Interviewer: How does a nanobody grip a surface where greasy side chains lie among acidic groups and exposed loop backbone? That is the problem at this site on a DUF2190 domain-containing protein from Pseudomonadota.

The target sequence is MAGTAGFAGALANGVIHVYSGPQPVNADAAPTGTLLGIITKDAGAFTPGSATNGLTFAAAANGGVTKSADVWKFVGLAAGTAGWFRHVGNAVDDGSVSATLPRLDGAIAAGAGDLRMSSVAITVGVPVTVDVYSFAIPAQ

The starting nanobody is QVQLVESGGGLVQPRGSLRLSCAASGFTSGILYISWYRQAPGKEREMVSTIDKKTGKGNYSDSVKGRFTISRDNAKNTVYLHMNSLKPEDTAVYYCNAVLPNDLPWGQGTQVTVSS

A model of the two together, with the target as the first chain:
């Protein structure tokens, strides 16, 4: 099995897209809803192929992967309620249908879920930080 | 894959005007938003304005509403920030950035100085 390190490695130094509305049927599908923001380190510049401002993980513990101590942040691009996220790796990923790109989709809800942010109500130009990001790798 | 080049900065008197340009090149078809930010010395970078590339809708921070206008020319892959009624507090380096699904490129910035 690909283990926690292998899956975390595929997403290492990537970014997280935050969308409104319900998540798509699976991570291979194109995104649904409105893009509300893209999470990077300190809301900084990001380019595929560069580790600069990409999102990093803490050392794996208790069978899970958690965000590093870095500040994970975005600035709202559109008003809306955050509904789901897509975590992508450091390689180019334009959101198109893909069976091969590493992606982890998840739901966002206030006070619950793998990705917890300072607010789920997003306002244009207002920063949002990530309080908690963690997920467990399935046993298989 | 997307490069951004800002231009149009300079020194201007209070109540003057400037037009900043953000020229995009590369795979520009994937751009969802282009935004202007600014950073004054000793201050955090702040969003000034953003434009939805598909609809052309612009949004503005409260500090610039009524004075700045963001617009686009999709044929030239260029976004403009029209700055009017400039004040000394508008002095900053102005940066554009583009938002793509997983690419957040930024330009190098253009200096705007409003002083007597």
């Amino acid at each position: 099995m690909a283990g926690t390190a292998g899956f975390a490695g595929a997403l290492a130094n990537g970014v997280i897209h935050v969308y409104s509305g319900p998540q798509p049927v699976n991570a291979d599908a194109a995104p649904t809803g409105t893009l509300l923001g893209i999470i990077t380190k300190d809301a900084g510049a990001f380019t595929p192929g560069s580790a600069t401002n990409g999102l990093t993980f803490a050392a794996a513990a208790n069978g899970g992967v958690t965000k590093s101590a870095d500040v994970w942040k975005f600035v709202g691009l559109a008003a809306g309620t955050a509904g789901w996220f897509r975590h992508v790796g450091n390689a180019v990923d334009d959101g198109s249908v893909s069976a091969t790109l590493p992606r982890l989709d998840g739901a966002i809800a206030a006070g619950a879920g793998d990705l917890r942010m300072s607010s789920v109500a997003i306002t244009v130009g207002v920063p949002v930080t990530v309080d908690v990001y963690s997920f467990a790798i399935p046993a298989q | 894959q997307v490069q951004l080049v800002e231009s149009g900065g300079g020194l201007v008197q209070p109540r003057g005007s400037l037009r900043l340009s953000c020229a995009a090149s590369g795979f520009t078809s994937g751009i969802l938003y282009i935004s202007w930010y600014r950073q004054a010395p000793g201050k955090e970078r702040e969003m000034v304005s953003t434009i939805d590339k598909k609809t052309g809708k612009g949004n503005y921070s409260d500090s610039v509403k009524g004075r700045f206008t963001i617009s686009r020319d999709n044929a030239k892959n260029t976004v403009y920030l029209h700055m009017n009624s400039l004040k000394p507090e508008d002095t900053a380096v102005y940066y554009c950035n583009a938002v793509l699904p997983n690419d957040l490129p930024w330009g190098q910035g253009t200096q705007v100085t409003v002083s007597s």

Designer: It has to cover the nonpolar patches while finding partners for the polar groups it buries. Every structure and outcome here is computed rather than measured. Numbering runs sequentially along each chain, without an antibody scheme.

At the start, the binder's CDR3 loop spans much of the site. Its P101 backbone hydrogen-bonds to target H17, its N102 bonds to the backbone of target A91 and D93, and its L104 lies against target I38 while pairing backbones with target F46. In CDR1, binder Y33 rests on target L77. Each mutant is compared with the reference, the best design so far.

Interviewer: What would you expect N102D+L104I, in CDR3, to do to binding?

Designer: Probably strengthen it greatly, and this becomes the reference. I104 keeps the I38 contact and the backbone bond, and adds side-chain contact with target F46. D102 gives up asparagine's bonds and its contacts with target V88 and V92, sitting by P48 and D93 instead. Isoleucine's fit seems the likelier benefit, though the mutations arrive together.

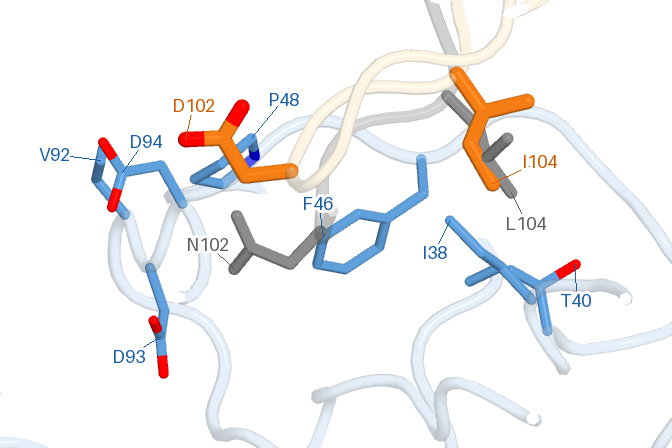
N102D+L104I near target I38, F46, P48 and D93, with old side chains gray, new ones orange and target residues blue. Here and below, any dashes link polar atoms that lie close in one sampled model; the discussion ignores those that don't recur across predictions.

Interviewer: Is D102N+I104F likely to hurt the interaction?

Designer: Yes, it likely hurts badly, and no reliable binding pose emerges, so the reference stays. This is simply the starting design with phenylalanine at 104, which suggests the ring is a poor match for the spot between target I38 and F46.

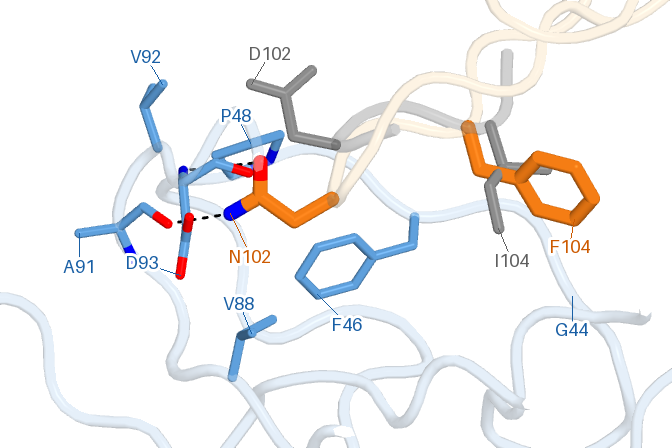
D102N+I104F near target F46, P48, V92 and D93.

Interviewer: Is D102N+D103S a gain-of-affinity change?

Designer: Yes, predicted affinity improves, giving a new reference. N102 moves from target P48 and D93 to V92. S103 loses aspartate's hydrogen bond to target T47 and only grazes F46 and P48. The contacts explain little, but shedding two negative charges near target D93 and D94 may help.

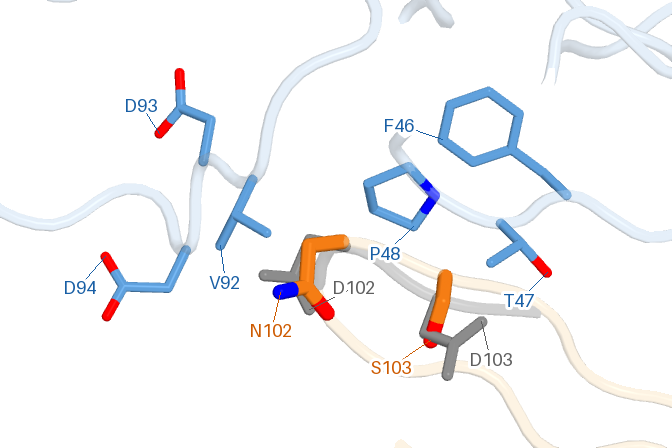
D102N+D103S near target T47, P48, V92 and D93.

Interviewer: What should V99Y+I104M, also in CDR3, do to binding?

Designer: Probably weaken it sharply, so neither is kept. Y99 touches target I38 and L77 just as valine does. M104 retains the backbone bond to target F46 but loses I38. A flexible methionine may fill that space poorly, or tyrosine may crowd its neighbors.

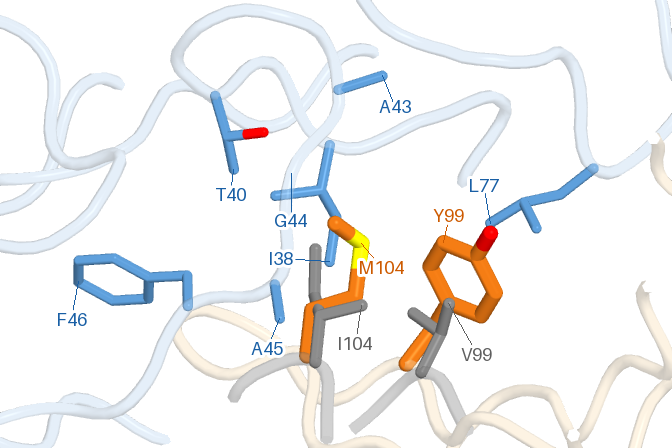
V99Y+I104M near target I38, F46 and L77.

Interviewer: Would Y33W+T50E, in CDR1 and CDR2, hurt the interaction?

Designer: Yes, severely in the prediction, which finds no dependable pose. In the reference, which stands, Y33 rests on target L77, and T50 skims L77 and V124. A bigger ring or a charge beside this greasy patch could each be responsible.

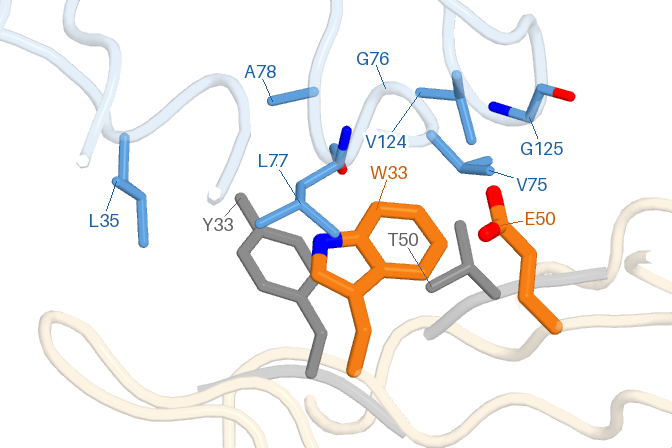
Y33W+T50E near target L35, L77 and V124.

Interviewer: Does G30R+K53Y+P101F gain affinity?

Designer: Yes, predicted affinity rises, and all three carry forward. Binder positions 30 and 53 make no lasting contact before or after. F101 keeps proline's backbone bond to target H17 and its contact with D94, and spreads onto H17, P31, D93 and G95. Binder N102 also gains a bond to the target's D93 backbone. The ring's broader coverage is a plausible cause, though it isn't isolated.

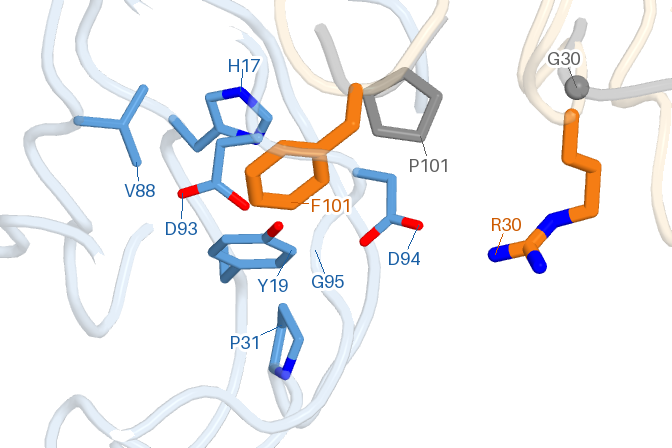
P101F and G30R, with target H17, P31, D93, D94 and G95.

Interviewer: What do you expect from Y33F+T55N?

Designer: Probably no real change in binding, so the reference stays. F33 still covers target L77 but lacks the hydroxyl that Y33 now bonds to the target's L35 backbone. Binder position 55 stays clear of the target, and binder S103 gains contact with P48. That hydroxyl appears dispensable.

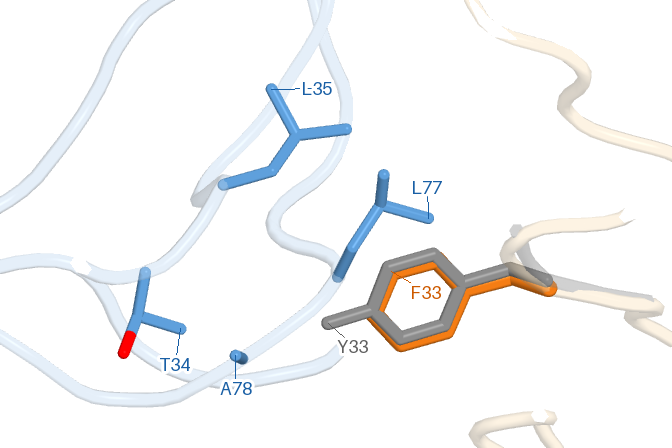
Y33F near target L35 and L77.

Interviewer: Is Y33N+F101H likely to hurt?

Designer: Yes, it likely hurts a great deal, and both are dropped. N33 still reaches target L77 but loses the L35 bond. H101 loses target P31 while adding hydrogen bonds to H17, Y19 and the D93 backbone. Extra bonds need not pay, because polar groups give up water to form them. Losing the aromatic cover over L77 may also be costly.

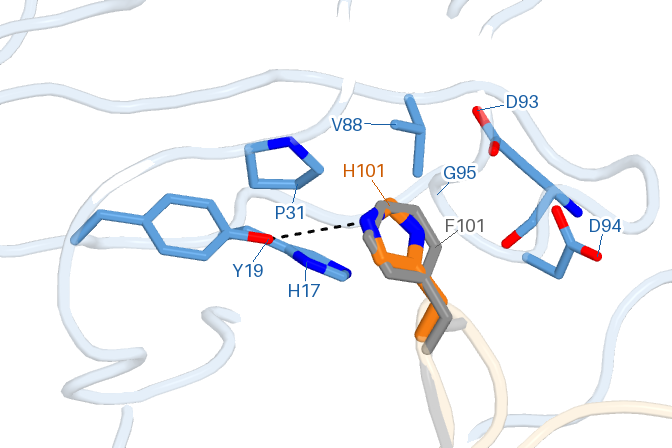
F101H near target H17, Y19, P31 and D93.

Interviewer: Is R30Y+L32K+Y33F+L100Y a gain in affinity?

Designer: Yes, the model favors it, and it becomes the reference. Binder position 30 remains out of contact, K32 brushes target L35 as leucine does, and Y100 loses a faint touch on target I38. F33 keeps L77 without the L35 bond. Binder N102 gains target V88, V92 and a bond to the G89 backbone, while binder F101 loses ring contact with H17, P31 and D93. The benefit may be indirect, through a reseated CDR3, and no single mutation can claim it.

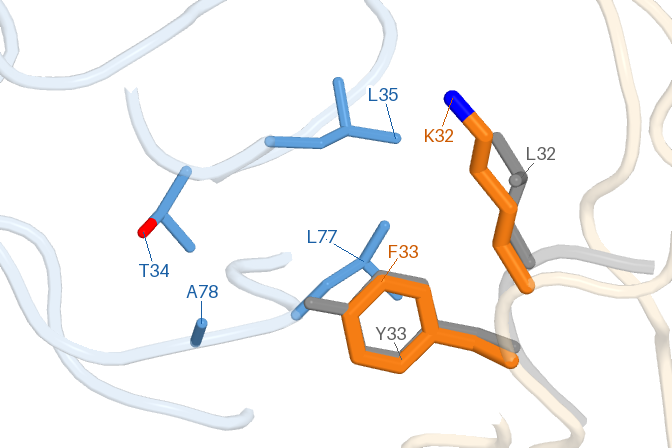
Y33F and L32K near target L35 and L77.

Interviewer: How would F33E+S35R+I104L affect binding?

Designer: Probably weaken it greatly. No trustworthy pose is found, and the reference holds. Binder F33 covers target L77 and S35 just reaches it, so two charges would arrive beside a hydrophobic side chain. Leucine also changes the shape offered to target I38, so the blame cannot be divided.

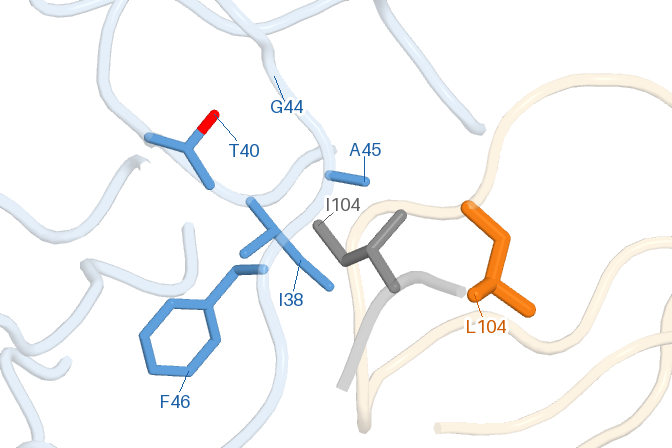
I104L near target I38 and F46.

Interviewer: Would N59D+I104F harm the interaction?

Designer: Yes, the predicted harm is large, so neither stays. D59, in CDR2, touches target V124 as asparagine does, though now with a charge. F104 keeps the backbone bond to target F46 but trades I38 for G44, and binder S103 leaves P48. The ring seems unable to sit where isoleucine does.

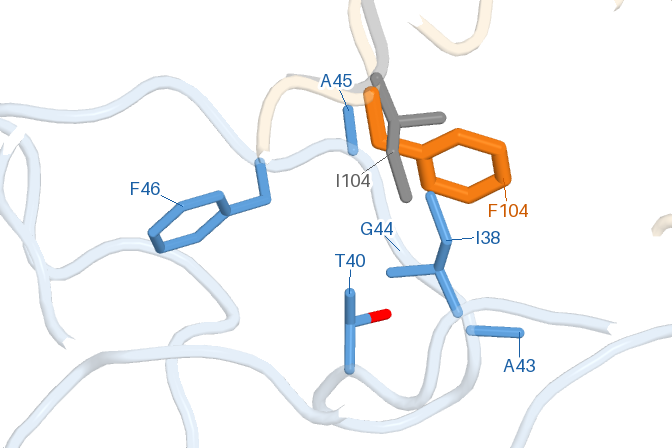
I104F near target I38, G44 and F46.

Interviewer: Does V99L+P105L, in CDR3, improve affinity?

Designer: No, predicted affinity falls steeply, and the reference is unchanged. L99 meets target I38 in place of L77, while L105 grazes T47 as well as F46. Binder F33, T50 and N59 gain contacts around target L35 and L77, but binder F101 loses its H17 bond and S103 loses P48. A longer side chain at 99, or losing proline's rigidity, may displace the loop.

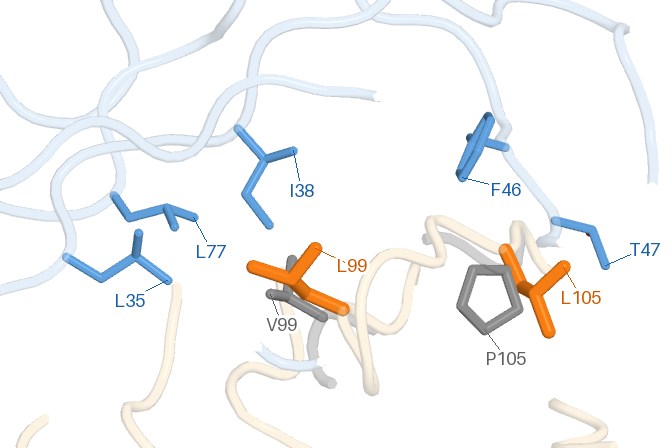
V99L+P105L near target I38, F46, T47 and L77.

Interviewer: What would S103G+I104L do to binding strength?

Designer: Probably reduce it sharply, so both are set aside. G103 only skims target P48, where serine rests against it. L104 keeps the backbone bond to target F46 but loses I38, and binder F101 loses its H17 bond. Glycine may loosen the loop, and leucine branches farther from the backbone than isoleucine, which could alter its seating.

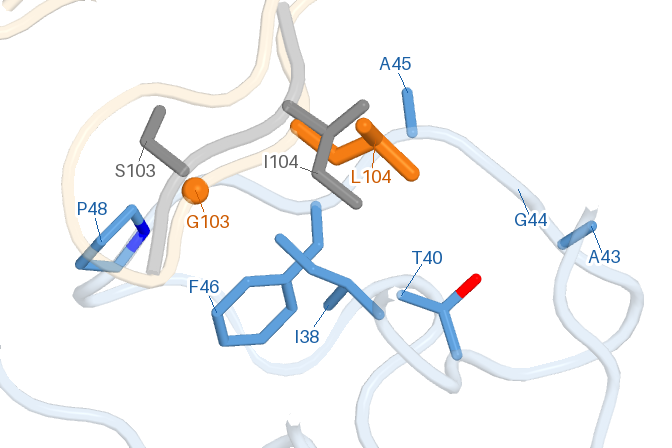
S103G+I104L near target I38, F46 and P48.

Interviewer: Is F33Y+F101Y+N102S likely to hurt?

Designer: Yes, it likely hurts, though less drastically, and the reference stays. Y33 regains the bond to target L35. Y101 keeps D94 but loses the backbone bond to H17. S102 bonds to H17 and touches F46, abandoning asparagine's network with target V88, G89, A91, V92 and D93. Serine is probably too short to reproduce it.

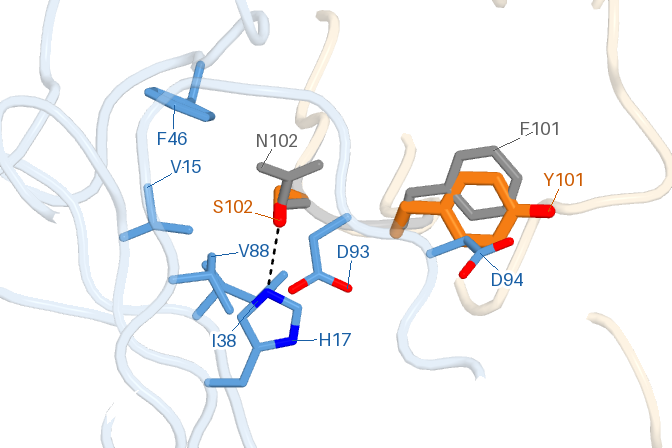
N102S and F101Y near target H17, F46, V88, D93 and D94.

Interviewer: Is F33M+I104M a gain-of-affinity pair?

Designer: No, the computed result is far worse, with no convincing pose, and neither is kept. Both positions stay hydrophobic, so greasiness alone seems insufficient. Flexible chains may be poor substitutes for a flat ring on target L77 and a compact branch on I38.

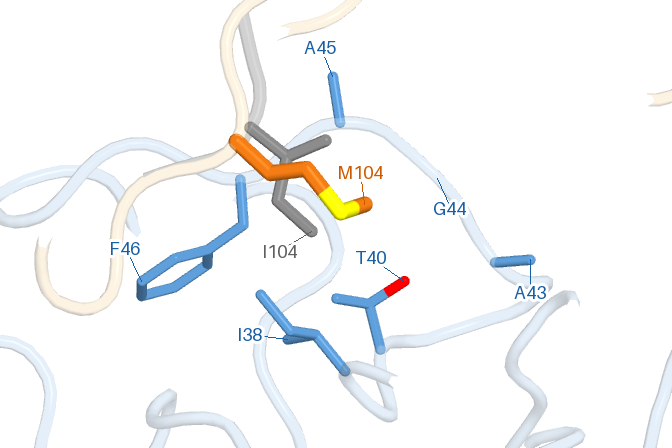
I104M near target I38 and F46.

Interviewer: What would you expect of F101Y+I104D?

Designer: Probably much weaker binding, leaving the reference in place. The binder shifts on the target. D104 loses both I38 and the F46 bond, while Y101 leaves H17 and D94 and only brushes F46. New contacts form elsewhere, but binder Y37, N59 and N102 lose target V75, V124 and V88, respectively. Burying a carboxylate against I38 would be costly, which may drive the shift.

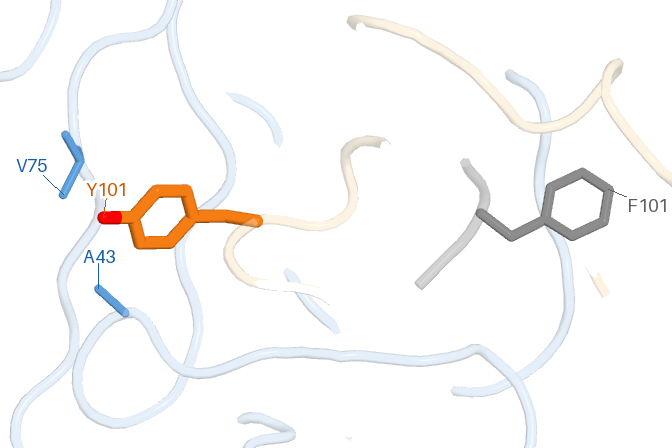
F101Y, with the old binder laid onto the new pose, and target A43 and V75.

Interviewer: Would F33Y+I104F hurt the interaction?

Designer: Yes, it likely hurts severely, so the reference stands. Y33 keeps target L77 and adds contact and a hydrogen bond with L35. F104 holds F46 but again swaps I38 for G44, and binder F101 loses its H17 bond. Since tyrosine and phenylalanine at 33 looked interchangeable earlier, F104 is the stronger suspect.

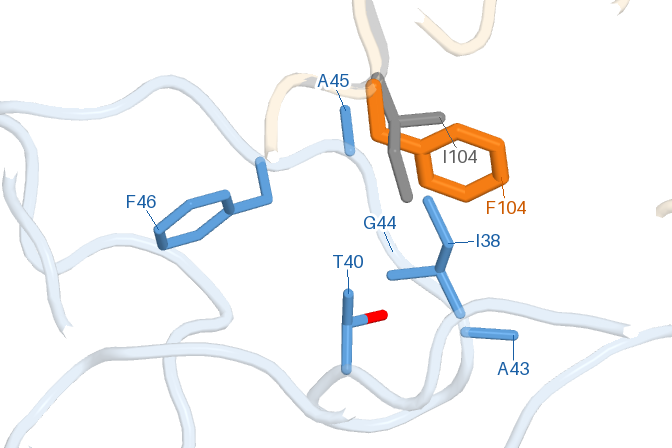
I104F near target I38, G44 and F46.

Interviewer: Which design comes out best overall?

Designer: The reference established by R30Y+L32K+Y33F+L100Y. Relative to the start it carries G30Y+L32K+Y33F+K53Y+L100Y+P101F+D103S+L104I, and it is predicted to bind far better, with a confidently modelled interface.

Its sequence is QVQLVESGGGLVQPRGSLRLSCAASGFTSYIKFISWYRQAPGKEREMVSTIDYKTGKGNYSDSVKGRFTISRDNAKNTVYLHMNSLKPEDTAVYYCNAVYFNSIPWGQGTQVTVSS

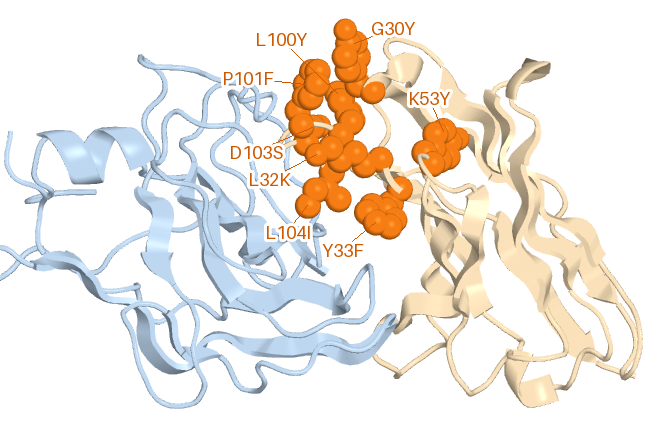
The final complex, with the target pale blue, the binder pale orange and side chains that differ from the start as orange spheres.

Interviewer: So what does this target want from a binder?

Designer: The predictions favor a closely fitted CDR3. At binder position 104 they favor isoleucine, touching target I38 while pairing backbones with F46. Every mutant replacing it fares far worse, although each carries other mutations. They favor asparagine at 102 for the backbone of the target's G89 to D93 loop, even though aspartate appears in an early improvement. Beside it they favor phenylalanine at 101, with its backbone bonded to target H17, a small neutral serine at 103 and a compact valine at 99.

Target L77 appears to want phenylalanine or tyrosine at binder position 33. Around that core, binder Y37 and M47 cover target V75, N59 meets V124, W106 meets A45, and E44 forms a salt bridge with K73. Of these, only N59 is ever varied.

The predictions argue against charges facing target I38 or L77, against bulkier or more flexible replacements at binder 99 and 104, and against adding hydrogen bonds at the expense of well-fitted nonpolar contact.